Computed effects of substitutions in a nanobody against a DUF3826 domain-containing protein from Chryseobacterium

A glutamate on a target helix stands out in this binding site: an acidic side chain bordered by nonpolar ones, it offers a binder both a charge to pair with and a greasy surface to cover. The target is a DUF3826 domain-containing protein from Chryseobacterium, and the binder is a nanobody of 116 residues. Both the structures and the effects reported here come from a structural model; they are likely, but no experiment has verified them.

Target sequence: MRKLILILLFCIGLNTFAQTGNQVKELFLKIKKDAKIDRNDTAVYDILDEFYNKNLQAENDEMTPETIQRIEKLASNPDTKNLHILLLFLMYQQHISRTSMVGKAPDTEFQTETMTLLENESREIYGKVPAIIYVYKAEALDGAKKKEEAKTVLDQGLKEYPDSVPLKVYRYLNTKDEVLRNDLVKNHPNHWMVQQFGIK

Starting nanobody sequence: EVQLVESGGGQVETGGSLRLSCQASGSVSRLLLMAWFRQRPGKEREFVATILWSTGTTTYGSSVKGRFTISRDNAKSTVYLQMNSLKPEDTAVYYCYALGILSDSWGQGTQVTVSS

Modelled complex:
């Protein structure tokens, strides 16, 4: 399966070692303990949403230098609120990019644990979950051969994001729902995911 | 790209000390954190210590807190792990990790062996 949604942001790293979910949870909890948490500061939430819209929801996936600069400024600023969420998201992105560039399958235990941590933390802090976390968690569960769990995540994501093309595509691929196929073909025929997966 | 080179591993008796080094080269100006992980024989890789670049804040895994200290030398793009009061259960391959805005990297690992 193509990993195009994960390549645009990142340069090549030739490291063959994988992370495990066990090591991620302890690191995350320790970073969270020192984080400046502010449920009213949406800067980190908004940058995850911008990443989603430009890379996944848009008809053609594009990442701009401006988005990269904003991520860098947030991640490098000691006063950034909720920084633990952004750092964990970036660890996920870099893992996917590194494994893709060397032709290795990503560590599905790391993927599912990381996305579960981000889902729970985002819901706790913001009262909602960015769409990209639902997409990535469903992708991780599908890669781990956990089809029923992936369906549950996709159904929840589509309840919150009914216009999400990536969630509709993955949900169609999961159970071949004809209503979803017709929607994707009629309303999003030129979307890069619809074309890549040959839907219709 | 960031390349990481660990050094300082070796064999030591219980109660002894070792200092690991990890030097980053390449595009290191965009570092977000550096960390040490370890993998004991037959076990999953586990978190040891991290230092956040933006704040300088250090954090430690529960099994090493109070015995291990992570520090950095920004001029050399290097992090250190000072390991004191070593125990046989600290025997592992120790890996350096660097997270940057454009990429991450893992070192190849350095062996630490603590004999009884």
């Amino acid at each position: 399966m193509r990993k195009l949604i994960l390549i645009l942001l990142f340069c090549i790293g030739l490291n063959t070692f994988a992370q495990t979910g066990n090591q991620v949870k302890e690191l995350f909890l320790k970073i969270k303990k020192d984080a400046k948490i502010d449920r009213n500061d949406t800067a980190v939430y908004d940058i995850l949403d911008e990443f989603y819209n430009k890379n996944l929801q848009a008809e053609n996936d594009e990442m701009t230098p401006e988005t990269i600069q904003r991520i860098e400024k947030l991640a490098s600023n000691p006063d950034t609120k909720n920084l633990h969420i952004l750092l964990l998201f970036l660890m996920y992105q870099q893992h996917i990019s590194r494994t893709s560039m060397v032709g290795k399958a990503p560590d599905t235990e790391f993927q599912t644990e990381t996305m579960t941590l981000l889902e729970n933390e985002s819901r706790e802090i913001y009262g909602k979950v960015p769409a990209i976390i639902y997409v990535y968690k469903a992708e991780a569960l599908d890669g781990a051969k956990k089809k029923e769990e992936a369906k549950t995540v996709l159904d929840q994501g589509l309840k919150e994001y009914p216009d999400s093309v990536p969630l509709k595509v993955y949900r169609y691929l999961n159970t071949k729902d004809e209503v979803l196929r017709n929607d994707l073909v009629k309303n999003h025929p030129n979307h890069w995911m619809v074309q890549q997966f040959g839907i219709k | 790209e960031v390349q990481l080179v660990e050094s300082g591993g070796g064999q030591v008796e219980t109660g002894g000390s070792l200092r690991l080094s990890c030097q980053a080269s390449g595009s290191v100006s965009r570092l977000l954190l550096m960390a040490w992980f370890r993998q004991r024989p037959g076990k999953e890789r586990e978190f040891v210590a991290t230092i956040l670049w933006s704040t300088g804040t250090t954090t430690y895994g529960s099994s090493v807190k109070g015995r291990f200290t992570i520090s950095r030398d920004n001029a050399k793009s290097t992090v250190y792990l000072q390991m004191n009061s070593l125990k046989p259960e600290d025997t592992a391959v120790y890996y350096c990790y660097a997270l940057g805005i454009l990429s991450d990297s893992w070192g190849q690992g350095t062996q630490v062996t603590v004999s009884s």

Numbering runs sequentially along each chain, so nanobody positions do not follow an antibody scheme. The glutamate is the target's Glu72. In the starting model, the nanobody's Arg30, in CDR1, forms a salt bridge with it. Leu32, also in CDR1, covers the target's Ala75 and Leu87. In CDR3, Leu99 and Ile101 lie against a helical surface that includes the target's Ile71, Leu90 and Met91, while Asp104 forms a salt bridge with the target's Arg98. The framework residue Phe47 rests on the target's Glu26, Leu27 and Lys30.

The first mutant carries R30N in CDR1 and S54W in CDR2. The modelled interaction gets much weaker, and the parent sequence stays as it is. In the parent, Arg30 pairs with the target's Glu72 and Ser54 sits against Ser76. The model finds no reliable binding pose for the mutant, so the new contacts cannot be read. Asparagine has no charge to offer Glu72, which may contribute, but the bulky tryptophan arrives at the same time and the two effects cannot be separated.

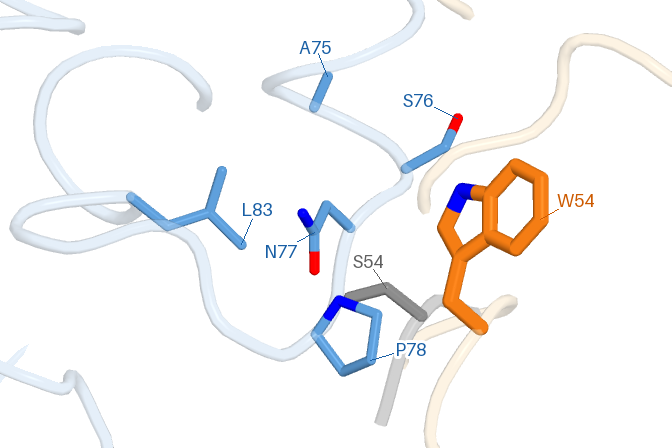
Close-up of S54W, laid onto the earlier design's pose, with the old side chain gray, the new one orange and target residues including Ser76 and Pro78 blue. Only one of the repeated predictions is pictured each time, with dashes for its possible hydrogen bonds; the text goes by what most predictions agree on, which may be fewer bonds.

The next mutant combines T57S in CDR2 with L102T in CDR3. The modelled interaction gets stronger, and both substitutions enter the parent sequence. Thr57 rests against the target's Asp34; Ser57 instead forms a hydrogen bond with it. At position 102, leucine and threonine alike make only slight contact with the target's Ile68 and Gln94. The new hydrogen bond is a plausible source of the gain, though the pair is not tested separately.

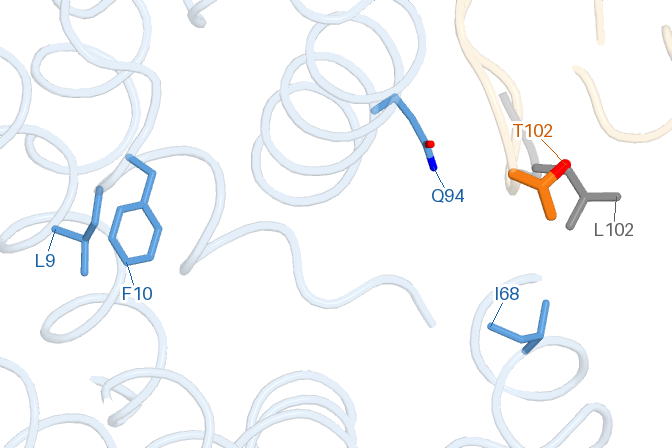
Close-up of L102T, with target residues including Ile68 and Gln94.

R30H and D104S are introduced together, in CDR1 and CDR3. With them the modelled interaction becomes much weaker, so neither is kept. Arg30 and Asp104 each hold a salt bridge in the parent, to the target's Glu72 and Arg98 respectively, and Asp104 also touches Gln94. No dependable pose emerges for the mutant. Serine cannot supply the negative charge that faces Arg98, a likely part of the problem, but the share due to histidine is unclear.

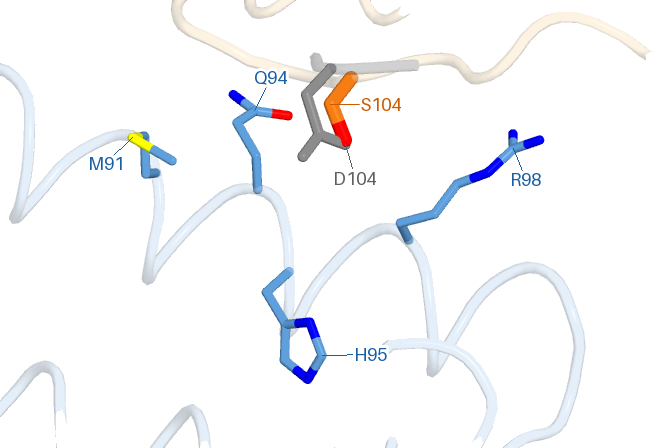
Close-up of D104S, with target residues including Gln94 and Arg98.

I101T is a single substitution in the middle of CDR3. It makes the modelled interaction stronger and is carried forward. Ile101 touches the target's Glu72 and hydrogen bonds to Gln94 through its backbone. Thr101 keeps both contacts and adds one with Ile71. Elsewhere, the nanobody's Leu32 gains contact with the target's Ser76, while its Glu44 loses a hydrogen bond to Asn22. These modest shifts do not fully explain the gain.

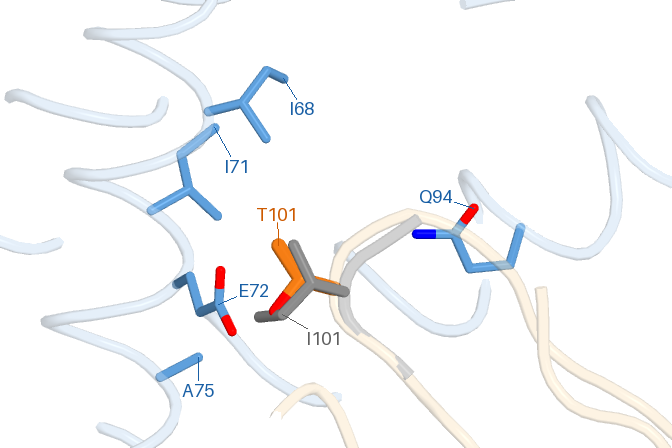
Close-up of I101T, with target residues including Ile71, Glu72 and Gln94.

S54K, in CDR2, is then paired with D104S, in CDR3. The modelled interaction weakens greatly, and the parent sequence is retained. Ser54 lies against the target's Ser76 and Pro78, while Asp104 contacts Gln94 and forms the salt bridge with Arg98. The model cannot place the mutant with confidence. Losing the charge opposite Arg98 may again matter, but this pairing leaves the effect of lysine at position 54 unknown.

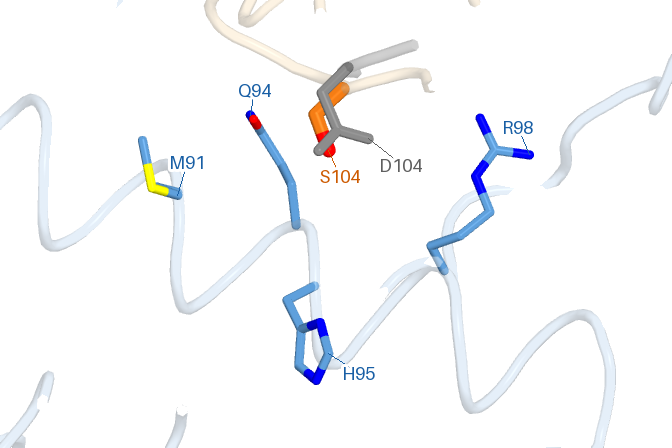
Close-up of D104S from the mutant that also carries S54K, with target residues including Gln94 and Arg98.

D104S on its own isolates the CDR3 change. The modelled interaction is again much weaker, and the substitution is left out. The aspartate's salt bridge with the target's Arg98 and its contact with Gln94 have no readable replacement, because the mutant yields no trustworthy pose. Serine is smaller and uncharged, so the simplest inference is that this site depends on the negative charge. This one substitution is enough to produce a large predicted loss.

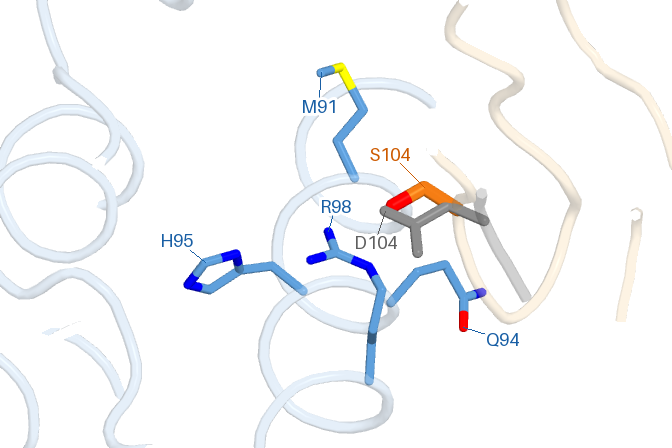
Close-up of D104S alone, laid onto the earlier design's pose, with target residues including Gln94 and Arg98.

One mutant spans all three loops: R30K in CDR1, L52V in CDR2 and L99H in CDR3. The modelled interaction becomes much weaker, and none of the three is adopted. In the parent, Arg30 lies against the target's Glu72, Leu52 has slight contact with Ile31 and Leu87, and Leu99 covers Leu90, Met91 and Gln94. The mutant's pose is too uncertain to interpret. Lysine preserves the positive charge, so charge loss at position 30 cannot be the reason; the more polar histidine may suit the nonpolar surface poorly, but the three effects remain entangled.

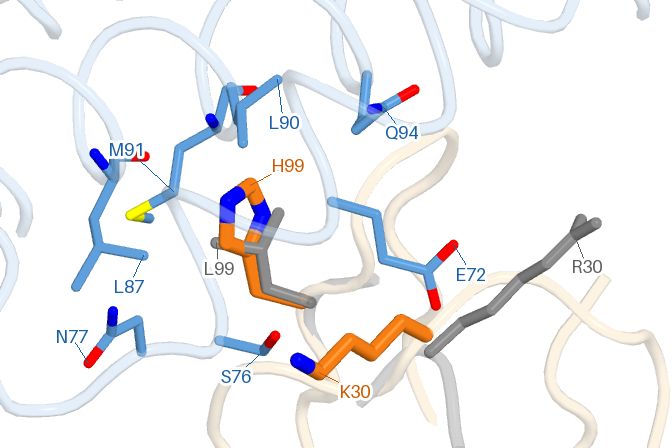
Close-up of L99H and R30K, laid onto the earlier design's pose, with target residues including Glu72, Leu90 and Met91.

S54K and S57G in CDR2 are now combined with T101I in CDR3, the last restoring the starting residue. The modelled interaction gets stronger, and all three enter the parent sequence. Ser54 touches the target's Ser76 and Pro78; Lys54 forms a salt bridge with Glu72 and lies against Ala75 and Ser76. Gly57 gives up the hydrogen bond to Asp34. Ile101 retains contact with Ile71 and Glu72, adds Met63 and Ile68, and keeps its backbone hydrogen bond to Gln94. The nanobody's Thr102 now contacts Ile68, whereas Leu32 loses Ala75 and Ser76. The new charge pair and wider nonpolar contact may outweigh the losses, but no single substitution can claim the gain.

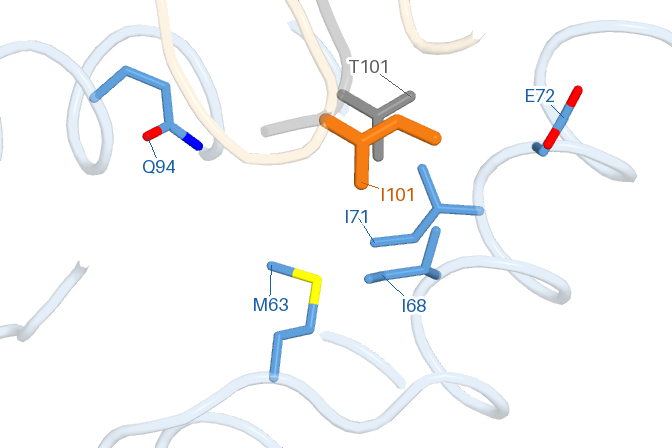
Close-up of T101I, with target residues including Met63, Ile68, Ile71 and Glu72.

S103D changes a CDR3 residue next to Thr102. The modelled interaction is essentially unchanged, and the parent sequence keeps serine. Position 103 reaches the target's Gln94 through a backbone hydrogen bond, which is present with either residue. That shared contact probably explains why the side chain's identity has little effect here, even when it brings a negative charge.

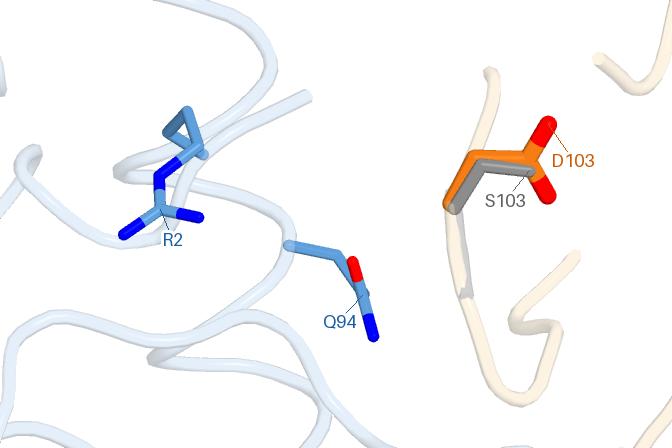
Close-up of S103D, with the target residues Arg2 and Gln94.

L32M replaces one nonpolar CDR1 side chain with another. The modelled interaction weakens sharply, and leucine remains. Leu32 sits against the target's Leu87, but the mutant has no pose secure enough to show what methionine does. Because polarity barely changes, the result hints that the shape of the side chain matters here; the contacts alone do not establish why the loss is so large.

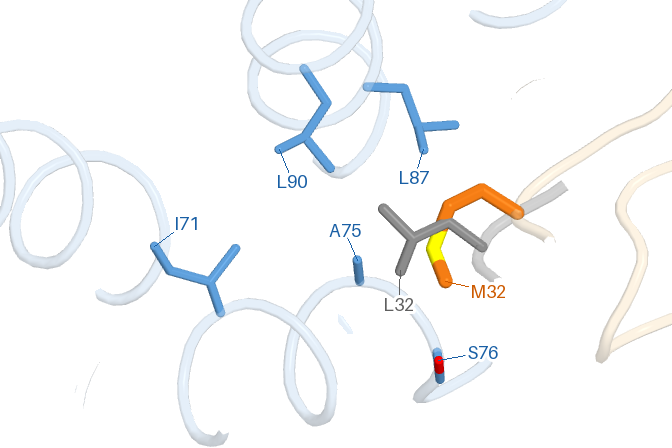
Close-up of L32M, with target residues including Ala75, Leu87 and Leu90.

T102R places a long, positively charged side chain in CDR3. This makes the modelled interaction much weaker, and threonine stays. Thr102 is a compact residue resting against the target's Ile68. The mutant does not settle into a convincing pose, so arginine's own contacts are unknown. Its size and charge are both plausible liabilities beside a nonpolar isoleucine.

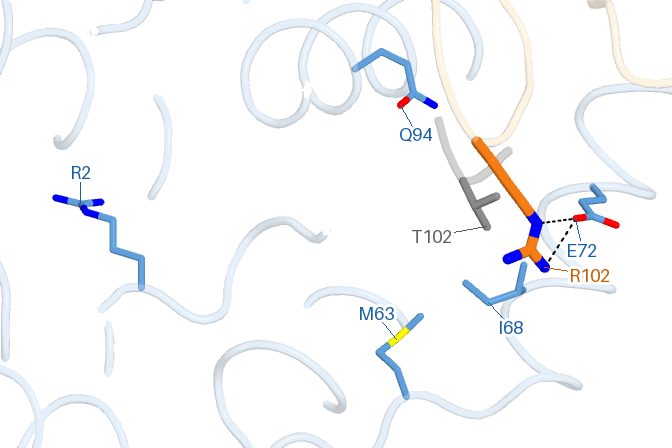
Close-up of T102R, with target residues including Met63, Ile68 and Glu72.

L32Y returns to CDR1 with an aromatic side chain. The modelled interaction again gets much weaker, and the parent sequence is unchanged. Leucine's contact with the target's Leu87 is the one at stake, and no reliable pose shows what tyrosine puts in its place. Tyrosine is larger and carries a polar hydroxyl group, either of which may fit poorly where leucine sits.

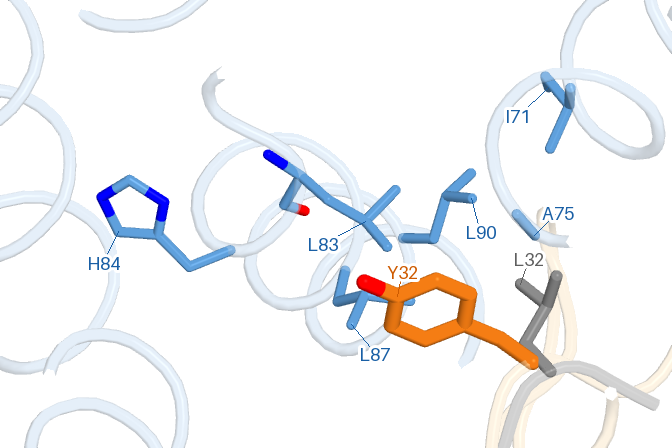
Close-up of L32Y, laid onto the earlier design's pose, with target residues including Ala75, Leu87 and Leu90.

T50L in CDR2 is joined by S103I in CDR3. The modelled interaction is much weaker, and both are set aside. Thr50 lies against the target's Leu27 and Ile31, while Ser103 provides the backbone hydrogen bond to Gln94. The model offers no firm pose for the mutant. Leucine's greater bulk may crowd position 50, but isoleucine at 103 could also contribute.

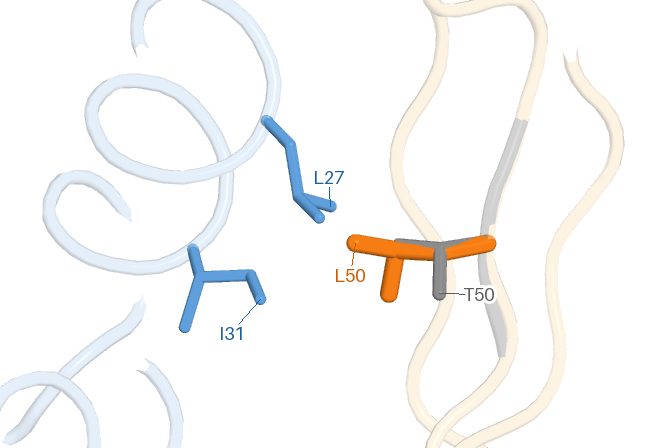
Close-up of T50L, laid onto the earlier design's pose, with the target residues Leu27 and Ile31.

Another mutant joins S29N in CDR1 to L99V and I101L in CDR3. The modelled interaction gets much weaker, and the parent sequence stands. Ser29 has only slight contact with the target's Glu72. Leu99 covers Leu87, Leu90, Met91 and Gln94, while Ile101 reaches Met63, Ile68, Ile71 and Glu72. Without a confident mutant pose, the new contacts are unknown. Valine is smaller than leucine and may cover less of the surface, but the loss cannot be assigned to one position.

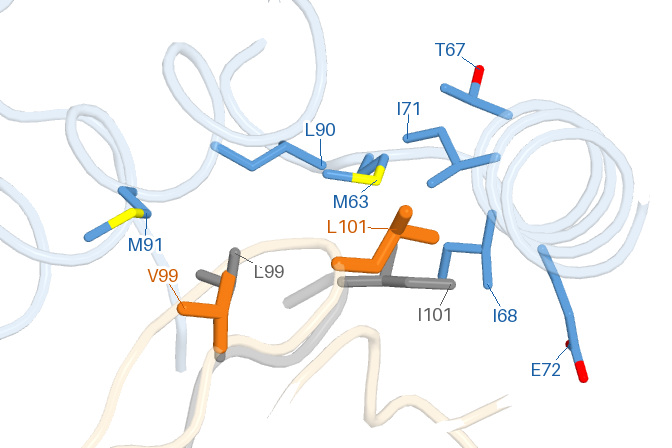
Close-up of I101L and L99V, laid onto the earlier design's pose, with target residues including Ile68, Ile71, Leu90 and Met91.

R30I in CDR1 accompanies T102E in CDR3. The modelled interaction is much weaker, and neither is retained. In this parent, Arg30 only grazes the target's Ile68, and Lys54 holds the salt bridge with Glu72; Thr102 also rests against Ile68. The mutant's pose is unresolved. A charged glutamate beside isoleucine is a likely handicap, although the contribution of R30I remains unknown.

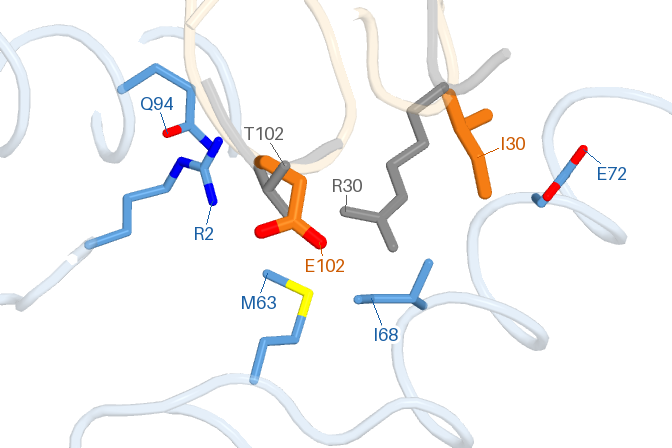
Close-up of T102E and R30I, laid onto the earlier design's pose, with target residues including Met63, Ile68 and Glu72.

T50S in CDR2 is tested with L99Y in CDR3. Together they make the modelled interaction much weaker, so threonine and leucine remain. Thr50 contacts the target's Leu27 and Ile31; Leu99 contacts Leu87, Leu90, Met91 and Gln94. The mutant lacks a dependable pose. Tyrosine's larger aromatic ring may not fit leucine's place, but the simultaneous change at position 50 prevents a firm assignment.

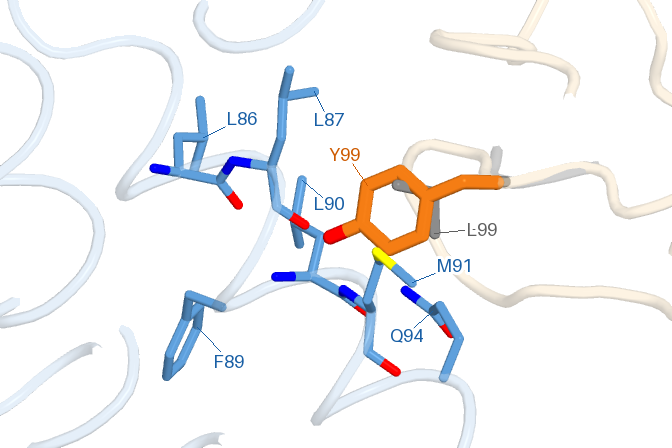
Close-up of L99Y, laid onto the earlier design's pose, with target residues including Leu87, Leu90 and Met91.

T102D puts a shorter acidic side chain at the same CDR3 position. The modelled interaction becomes much weaker, and threonine is kept. This time the pose can be read: Asp102 loses the contact with the target's Ile68 and only brushes Gln94. Ile101 also loses Met63, and Lys54 loses Ala75. New contacts elsewhere, including Leu32 with Ala75, do not make up for this. A negative charge is probably a poor match for nonpolar Ile68.

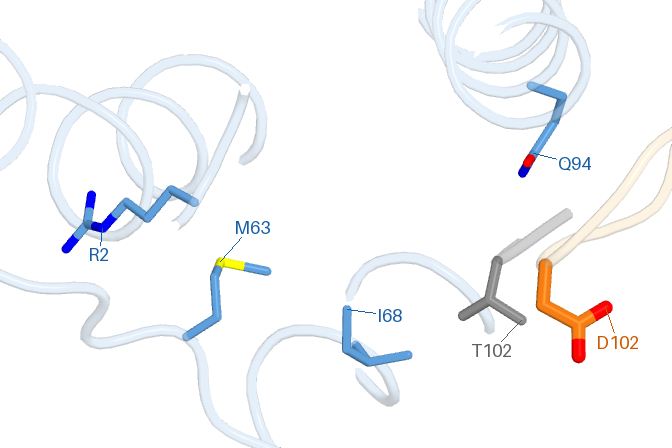
Close-up of T102D, with target residues including Met63, Ile68 and Gln94.

L32E and L33F in CDR1 are combined with T58A in CDR2. The modelled interaction gets much weaker, and the parent sequence is preserved. Leu32 rests against the target's Leu87, Leu33 lightly touches Ile31 and Leu87, and Thr58 lightly touches Asp34. The mutant's pose is not reliable enough to reveal replacement contacts. Placing glutamate's charge near Leu87 is a probable fault, but the other substitutions may add to it.

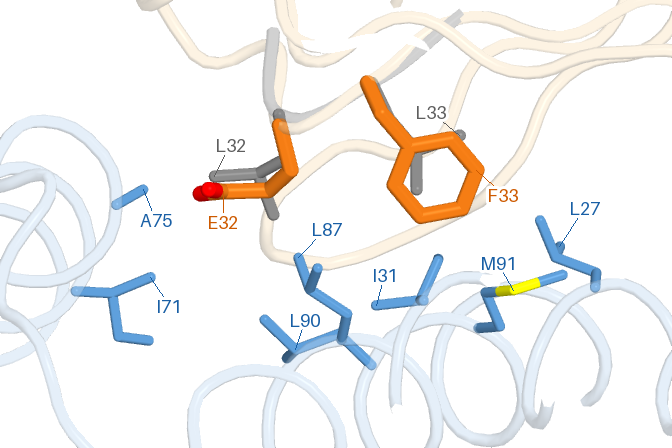
Close-up of L32E and L33F, laid onto the earlier design's pose, with target residues including Ile31, Ala75 and Leu87.

The overall best is the mutant that introduced S54K, S57G and T101I. Relative to the starting nanobody it differs by S54K, T57G and L102T, and its modelled interaction is much stronger.

Final nanobody sequence: EVQLVESGGGQVETGGSLRLSCQASGSVSRLLLMAWFRQRPGKEREFVATILWKTGGTTYGSSVKGRFTISRDNAKSTVYLQMNSLKPEDTAVYYCYALGITSDSWGQGTQVTVSS

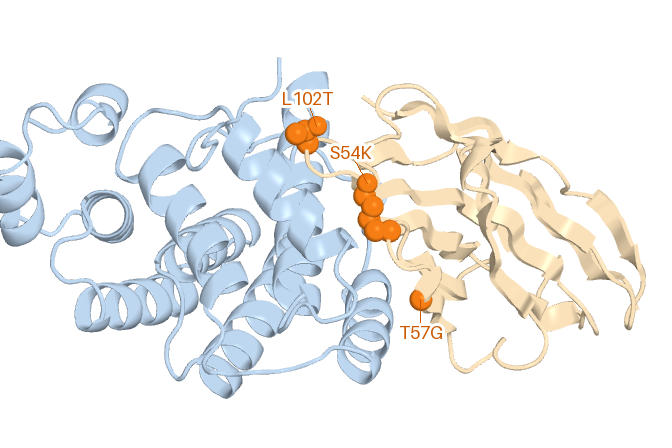
The whole final complex, with the target pale blue, the nanobody pale orange and the side chains that differ from the start shown as orange spheres.

For this target, the predictions favor a nanobody that covers the nonpolar helical surface and matches the charges around it. The clearest requirement is an aspartate at position 104, facing the target's Arg98: serine there is enough to cause a large predicted loss. Position 32 favors leucine against Leu87, since methionine and tyrosine each fail alone. Position 102 favors a small, uncharged threonine beside Ile68; arginine and aspartate are each unfavorable there.

Other lessons are less certain. Lysine at position 54 is promising as a partner for Glu72, but its benefit is not isolated. Position 101 accepts isoleucine or threonine, with isoleucine in the best design. Leucine at 99 and threonine at 50 are sensible to keep, as is arginine at 30, although their replacements were always tested in combination. Position 103 tolerates serine or aspartate, consistent with its backbone contact to Gln94. Overall, the predictions advise against removing the charge opposite Arg98, placing charges beside Ile68, or altering the leucine that meets Leu87.